Swaps in a minibinder against a sugar diacid recognition domain

The target was a sugar diacid recognition domain-containing protein from Bacillales, possibly represented here by just one domain. Its site was a largely hydrophobic surface formed by strands, a helix and nearby loops, with charged residues around it. The binder was a helical protein of 80 residues.

Target sequence: MKRAAQGERGKALYRLSKKQAQMIVDKMMEDIPYNINIMNEKGIIIGSGDPKRIGTLHKGAVEAIKKLKMVTIYEDNKNEKKGTNEPIIIDNQVVGVIGITGEPEEVNRKDNSVITD

Starting binder: DEEEEKAVKAVREILERNGEEVEDDAEIKAFISDYISSGAVDRFKREHPVSPGASLPLVVRRVAKFVERLLIVERALRRA

Co-folded model of the target and the binder:
């Protein structure tokens, strides 16, 4: 339902619910043998193949939001694993982020030429 | 139906202003139908199977584009 009152019209026009995000993750992971994370526009995981991660902030997603482009994470840390994160951009606004855990195709964390593009 | 045609037009408008061209309204209609029936993910998986050894950046981009289109359809259906 739309609300006509606040700035919600301009900023929340494209929003995945937690339920919808989790359904997408579950269905995709039937055929994709990697953990998939869906993050909201703040970089918070709202759907995941790892339920413990839901509700946590994903640093790679935050970076993808800031840079408006794909970001690769090359080293595991407390709140994220190695993987690739792609922002979803509609009308010049990041509306979410898709992340997949695993070694990127070109990944070698020691490659000094790494640019997340 | 009249609601579907309004949704197709809205989806096309949003896609075009985001730099995407869709040649055939039938593709948009099929995607909307799949969204309504909850079959859109299944269709995506049939059209873009993930091969062993696939590039994760390429897979991530495809999934992101798919979710982008879902959000556009959802918005368009609310407008219609």
């Amino acid at each position: 339902m739309k609300r006509a009152a606040q700035g919600e019209r301009g900023k929340a026009l494209y929003r995945l619910s937690k339920k919808q995000a989790q359904m997408i993750v579950d269905k995709m992971m039937e055929d994709i043998p990697y953990n998939i994370n869906i993050m909201n526009e703040k970089g918070i995981i709202i759907g995941s193949g790892d339920p413990k991660r839901i509700g946590t902030l994903h640093k790679g997603a935050v970076e993808a939001i800031k840079k408006l482009k794909m970001v690769t994470i090359y080293e595991d840390n407390k709140n994220e694993k190695k993987g690739t994160n792609e922002p979803i951009i509609i009308d010049n606004q990041v509306v979410g982020v898709i992340g997949i855990t695993g070694e990127p195709e070109e990944v070698n964390r020691k490659d000094n030429s790494v640019i997340t593009d | 139906d009249e609601e579907e045609e309004k949704a197709v037009k809205a989806v096309r408008e949003i896609l075009e202003r985001n730099g995407e061209e869709v040649e055939d309204d039938a593709e948009i209609k099929a995607f909307i139908s799949d969204y309504i029936s909850s079959g859109a993910v299944d269709r995506f998986k049939r059209e873009h199977p993930v091969s062993p050894g696939a590039s994760l950046p390429l897979v991530v981009r495809r999934v992101a584009k798919f979710v982008e289109r879902l959000l556009i359809v959802e918005r368009a259906l609310r407008r219609a």

At the start, the binder's fourth helix laid Val60, Ala64, Val67 and Leu71 along the target's Ile100, Ile98, Ile88 and Ile90. Its third helix met target Lys27 and Met28, and its first reached target Asp91. All structures were computed, and every binding outcome was predicted from them rather than measured.

1. Per the model, Lys45Arg, Val67Lys and Arg79Asp probably lowered affinity sharply. The mutant could not be placed reliably, so its contacts were unknown. Val67 had sat among target Leu16, Ile88 and Ile98, where burying a lysine would likely be costly. The swap at 45 might also have disturbed salt bridges to target Glu30 and Asp31.

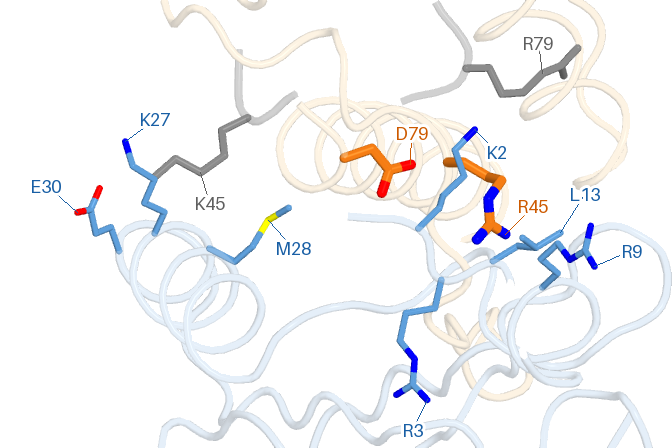
Lys45Arg and Arg79Asp laid onto the earlier pose, with old side chains gray, new ones orange and target residues, including Arg3, Lys27 and Glu30, blue. Throughout, dashed lines are the polar contacts of just the one model drawn; only those that persist from model to model count as bonds in the text.

2. The predicted binding change for Leu56Val, Val60Phe, Leu70Asn and Leu71Glu was a large decrease. Again no trustworthy pose emerged. Leu70 had covered target Ile24, and Leu71 target Tyr14, Leu16, Ile90 and Val95. Polar replacements plausibly suited these greasy surfaces poorly, while phenylalanine at 60 may have crowded the target's strands.

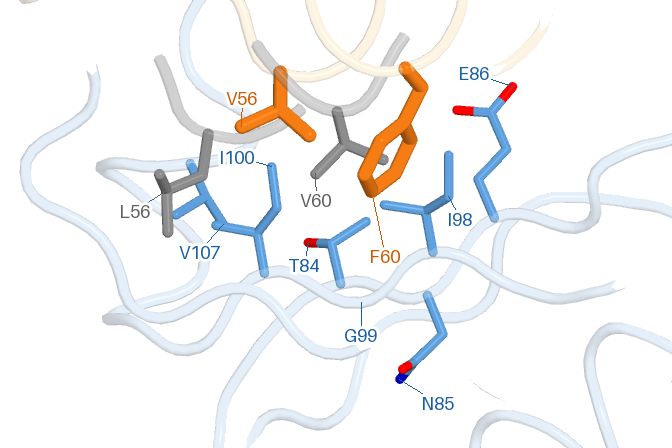
Val60Phe and Leu56Val near target Thr84, Glu86, Ile98 and Ile100.

3. Val41Thr, Glu68Lys, Leu71Met and Arg75Glu seemed to enhance predicted affinity. Lys68 kept the packing against target Ile88 and Ile90 and added a hydrogen bond to the backbone of target Ile89, which lysine can donate and glutamate cannot. The flexible Met71 traded target Ile90 for Arg15 and Ile88. Thr41 and Glu75 retained target Lys27 and Tyr14, respectively, and binder Ile14 gained contact with that tyrosine. No swap was tested alone, and all four entered the working design.

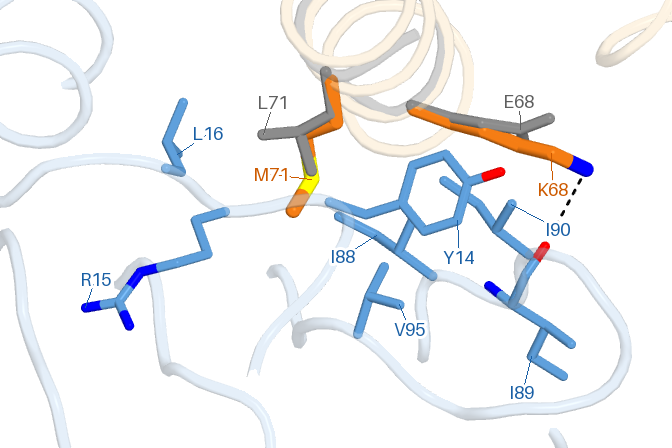
Leu71Met and Glu68Lys beside target Tyr14, Leu16, Ile88, Ile89 and Ile90.

4. Phe66Tyr, Lys68Glu, Met71Leu and Leu77Thr were logged, and predicted affinity worsened against the working design. Reverting 68 and 71 removed the bond to target Ile89 and methionine's contacts with target Arg15 and Ile88. Binder Ile14 and Arg17 also lost their hold on target Tyr14. Tyr66 still met target Met28 and position 77 stayed clear, making the reversions the likelier cause.

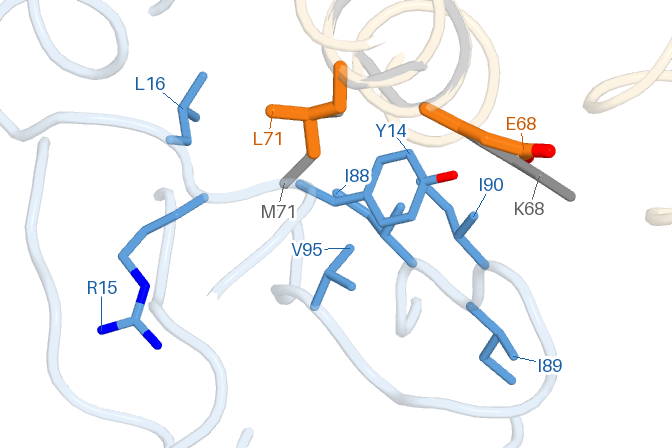
Met71Leu and Lys68Glu beside target Tyr14, Arg15, Ile88 and Ile89.

5. Per the model, Arg17Asp, Pro57Phe, Ala64Ser and Leu70Glu probably cut affinity substantially. Asp17 replaced a salt bridge to target Asp91 with a like charge, and Ser64 and Glu70 gave up their predecessors' packing. Phe57 reached target Asn112 and Ile115, but the binder shifted, and its Asp42 and Lys45 lost their polar links to target Lys27.

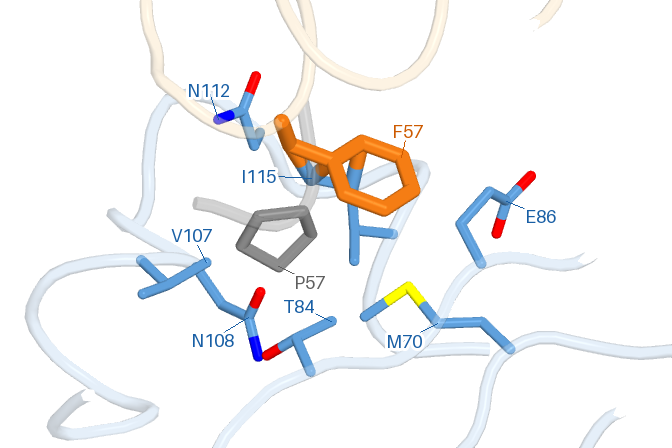
Pro57Phe with target Met70, Thr84, Asn112 and Ile115.

6. For Arg17Met, Asp42Ser, Lys45Met and Val59Ser, the computed change in binding was a decrease. The first three swaps removed salt bridges to target Asp91, Lys27, Glu30 and Asp31, while position 59 remained marginal. Met45 rested on target Met28 and Ile32, but hydrophobic contact apparently did not make up for the lost charge pairing.

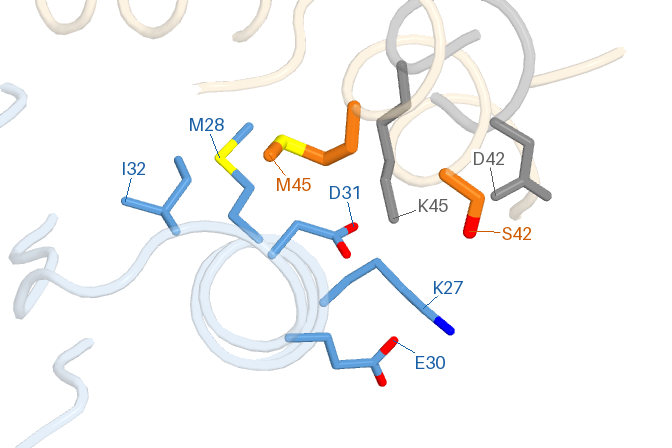
Lys45Met and Asp42Ser facing target Lys27, Met28, Glu30 and Asp31.

7. Phe44Ile, Val60Leu, Arg61Ala and Glu75Pro appeared to diminish modeled affinity greatly. Leu60 touched more of the target's strands than valine had, yet binder Ala64 lost target Ile98, suggesting that the added bulk propped the helix away. Ile44 moved from target Met28 to Ile24, and Ala61 no longer reached target Met70. Proline at 75 may also have strained the helix.

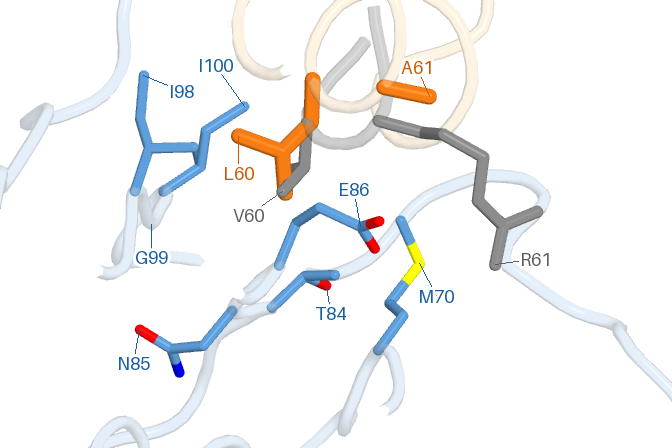
Val60Leu and Arg61Ala near target Met70, Thr84, Glu86 and Ile98.

8. With Arg17Ile, Lys68Ile and Glu75Ser logged, predicted affinity worsened severely. There was no dependable pose to inspect. Isoleucine side chains could reproduce neither Arg17's bonds to target Tyr14 and Asp91 nor Lys68's bond to target Ile89, so the loss of polar anchors was a plausible explanation.

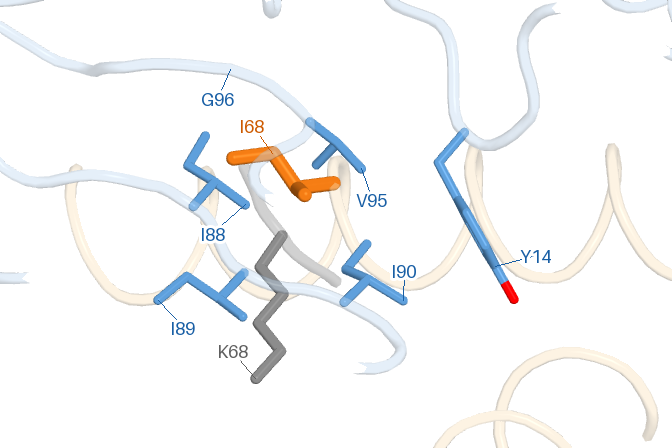
Lys68Ile laid onto the earlier pose beside target Ile88, Ile89 and Ile90.

9. Per the model, Arg17Lys, Val59Ile, Ala64Ile and Glu74Arg probably lowered affinity by a wide margin. Lys17 kept the bridge to target Asp91 but not the bond to Tyr14. Both isoleucines gained packing, and Arg74 bonded to target Arg15 and Gln20. However, binder Leu56 lost target Ile100 and binder Val67 lost target Ile98, hinting that larger side chains displaced their neighbors.

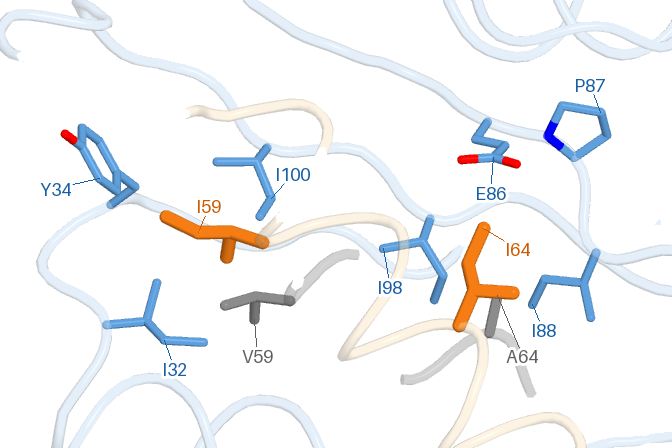
Ala64Ile and Val59Ile with target Ile32, Tyr34, Ile88, Ile98 and Ile100.

10. The modeled binding change for Pro57Gln, Ala64Asn, Ile72Phe and Glu74Tyr was a steep decrease. Gln57 formed a hydrogen bond to target Thr72, Asn64 bonded to target Glu86 and Pro87, and the new aromatic rings met target Tyr14 and Gln20. Meanwhile, binder Arg17 lost its salt bridge to target Asp91, and binder Asn18 its bond to that residue's backbone. These losses may have outweighed the gains.

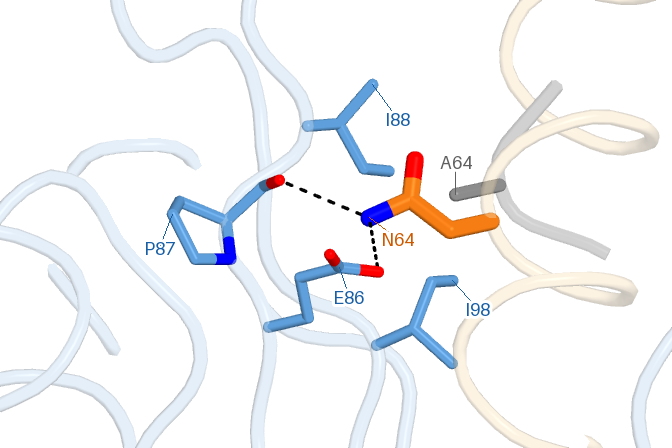
Ala64Asn among target Glu86, Pro87, Ile88 and Ile98.

11. Glu23Pro, Leu58Asn and Phe66His seemed to enhance computed affinity, and all three joined the working design. None of the new residues touched the target steadily, although Phe66 had rested on target Met28. Elsewhere, binder Ser38 gained packing on target Met23 and a hydrogen bond from its backbone to target Lys27, while binder Leu56 reached target Thr84. The benefit was presumably indirect, and the contacts did not reveal which swap supplied it.

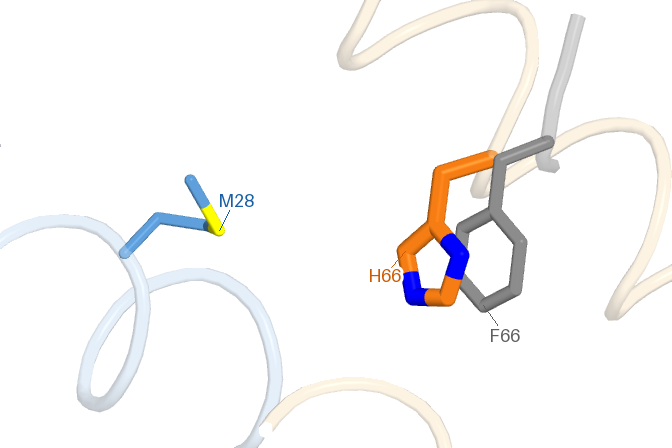
Phe66His beside target Met28.

12. Glu3Arg, Ser51Gly and Glu74Gln were logged, and expected affinity worsened against the new working design. Positions 3 and 51 stayed off the target. Glu74 had only grazed target Arg15, whereas Gln74 bonded to its backbone and to target Gln20. Binder Ser38 lost its contacts, however, which may have cost more.

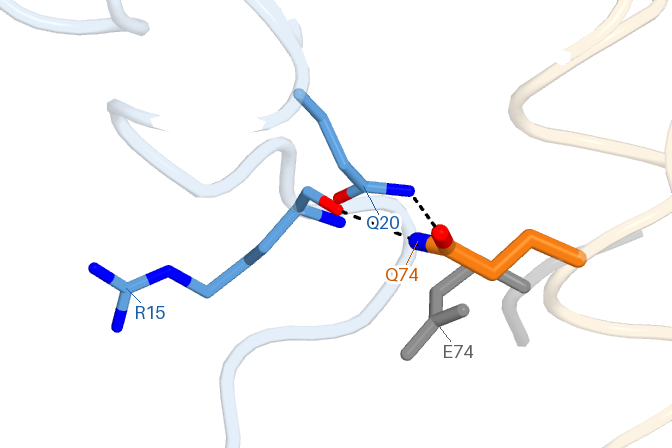
Glu74Gln with target Arg15 and Gln20.

13. Per the model, Ala54Gly, Arg61Lys, Lys68Ser and Ile72Met probably reduced affinity greatly. Lys61 and Met72 preserved contact with target Met70 and Ile90, respectively, and position 54 remained peripheral. The clearest change was at Ser68, which seemed too short to cover target Ile88 and Ile90 or bond to Ile89. Binder Ser38 also lost its bond to target Lys27.

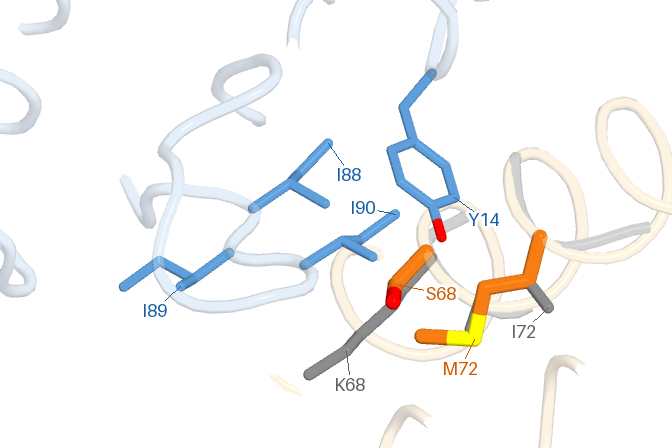
Lys68Ser and Ile72Met near target Tyr14, Ile88, Ile89 and Ile90.

14. For Ile14Val, Thr41Val, Val60Ala and Met71Ala, the predicted change in binding was a large decrease. Val14 and Val41 still met target Tyr14 and Lys27, respectively. Ala60 lost target Met70, Glu86 and Ile98, and Ala71 only skimmed the patch that methionine had filled. Underpacking at these positions was the likeliest explanation.

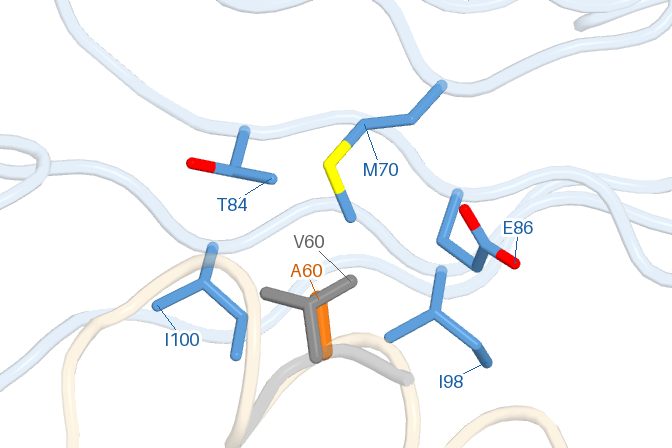
Val60Ala with target Met70, Thr84, Glu86, Ile98 and Ile100.

15. Arg17Leu, Ser38Met, Phe44Met and Val67Leu appeared to diminish predicted affinity sharply. Leu17 lost the bonds to target Tyr14 and Asp91. The methionines kept packing on target Met23 and Met28, but position 38 no longer bonded to target Lys27. Leu67 added target Leu16 and Ile38 while binder Ala64 lost target Ile98, possibly another case of crowding.

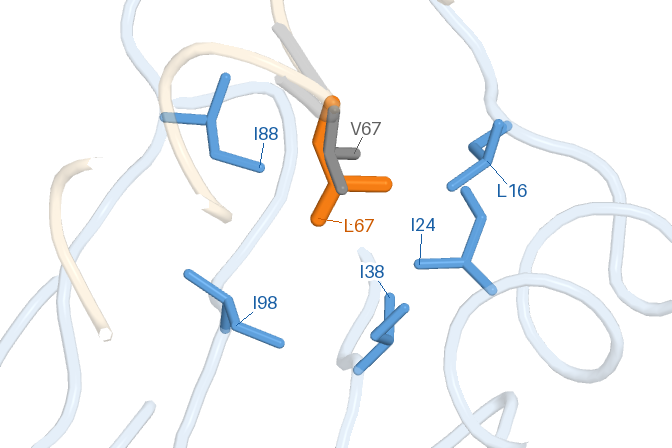
Val67Leu among target Leu16, Ile24, Ile38, Ile88 and Ile98.

16. With Tyr35Phe, Ser51Gly and Glu74Gln logged, modeled affinity worsened. Phe35 only brushed target Gln20, where tyrosine had packed. As in mutant 12, Gln74 bonded to target Arg15 and Gln20 while binder Ser38 lost its contacts. The repetition cast suspicion on the shared swaps, Ser51Gly and Glu74Gln, without separating them.

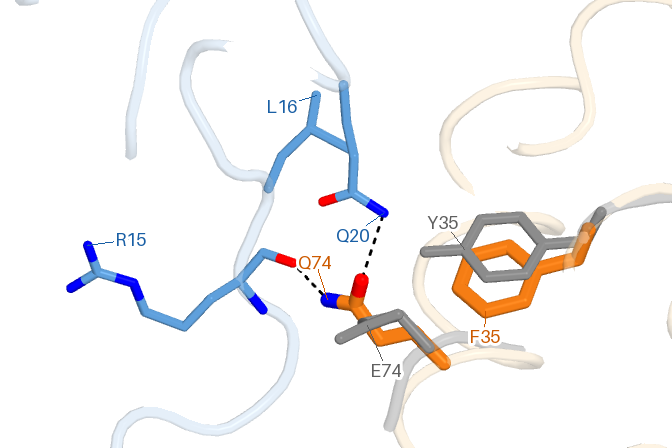
Glu74Gln and Tyr35Phe near target Arg15, Leu16 and Gln20.

The best design overall was mutant 11, which had a confidently modeled interface and was predicted to bind better than the start. It carried Glu23Pro, Val41Thr, Leu58Asn, Phe66His, Glu68Lys, Leu71Met and Arg75Glu.

Final binder: DEEEEKAVKAVREILERNGEEVPDDAEIKAFISDYISSGATDRFKREHPVSPGASLPNVVRRVAKHVKRLMIVEEALRRA

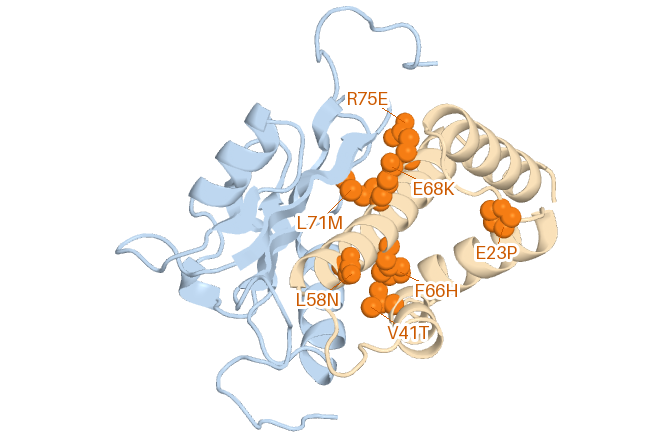
The final complex, with the target pale blue, the binder pale orange and side chains that differ from the start as orange spheres.

Because swaps always came in groups, preferences at single positions remained inferences. The predictions favored a closely fitted hydrophobic helix face across the target's strands: valines at binder positions 60 and 67, a small alanine at 64, and a flexible methionine at 71 beside target Tyr14 and Leu16. Binder Leu56 and Leu70 extended that face onto target Ile100 and Ile24.

Around this core, the predictions favored charged anchors: binder Arg17 against target Asp91 and Tyr14, binder Asp42 against target Lys27, binder Lys45 against target Glu30 and Asp31, and binder Lys68 reaching the backbone of target Ile89. They disfavored mutants that removed those anchors, put polar side chains at 64, 67, 70 or 71, shrank 60 or 71, or enlarged 60, 64 or 67. Added packing or hydrogen bonds brought no predicted benefit when the anchors or the close fit over target Ile98 were lost along the way.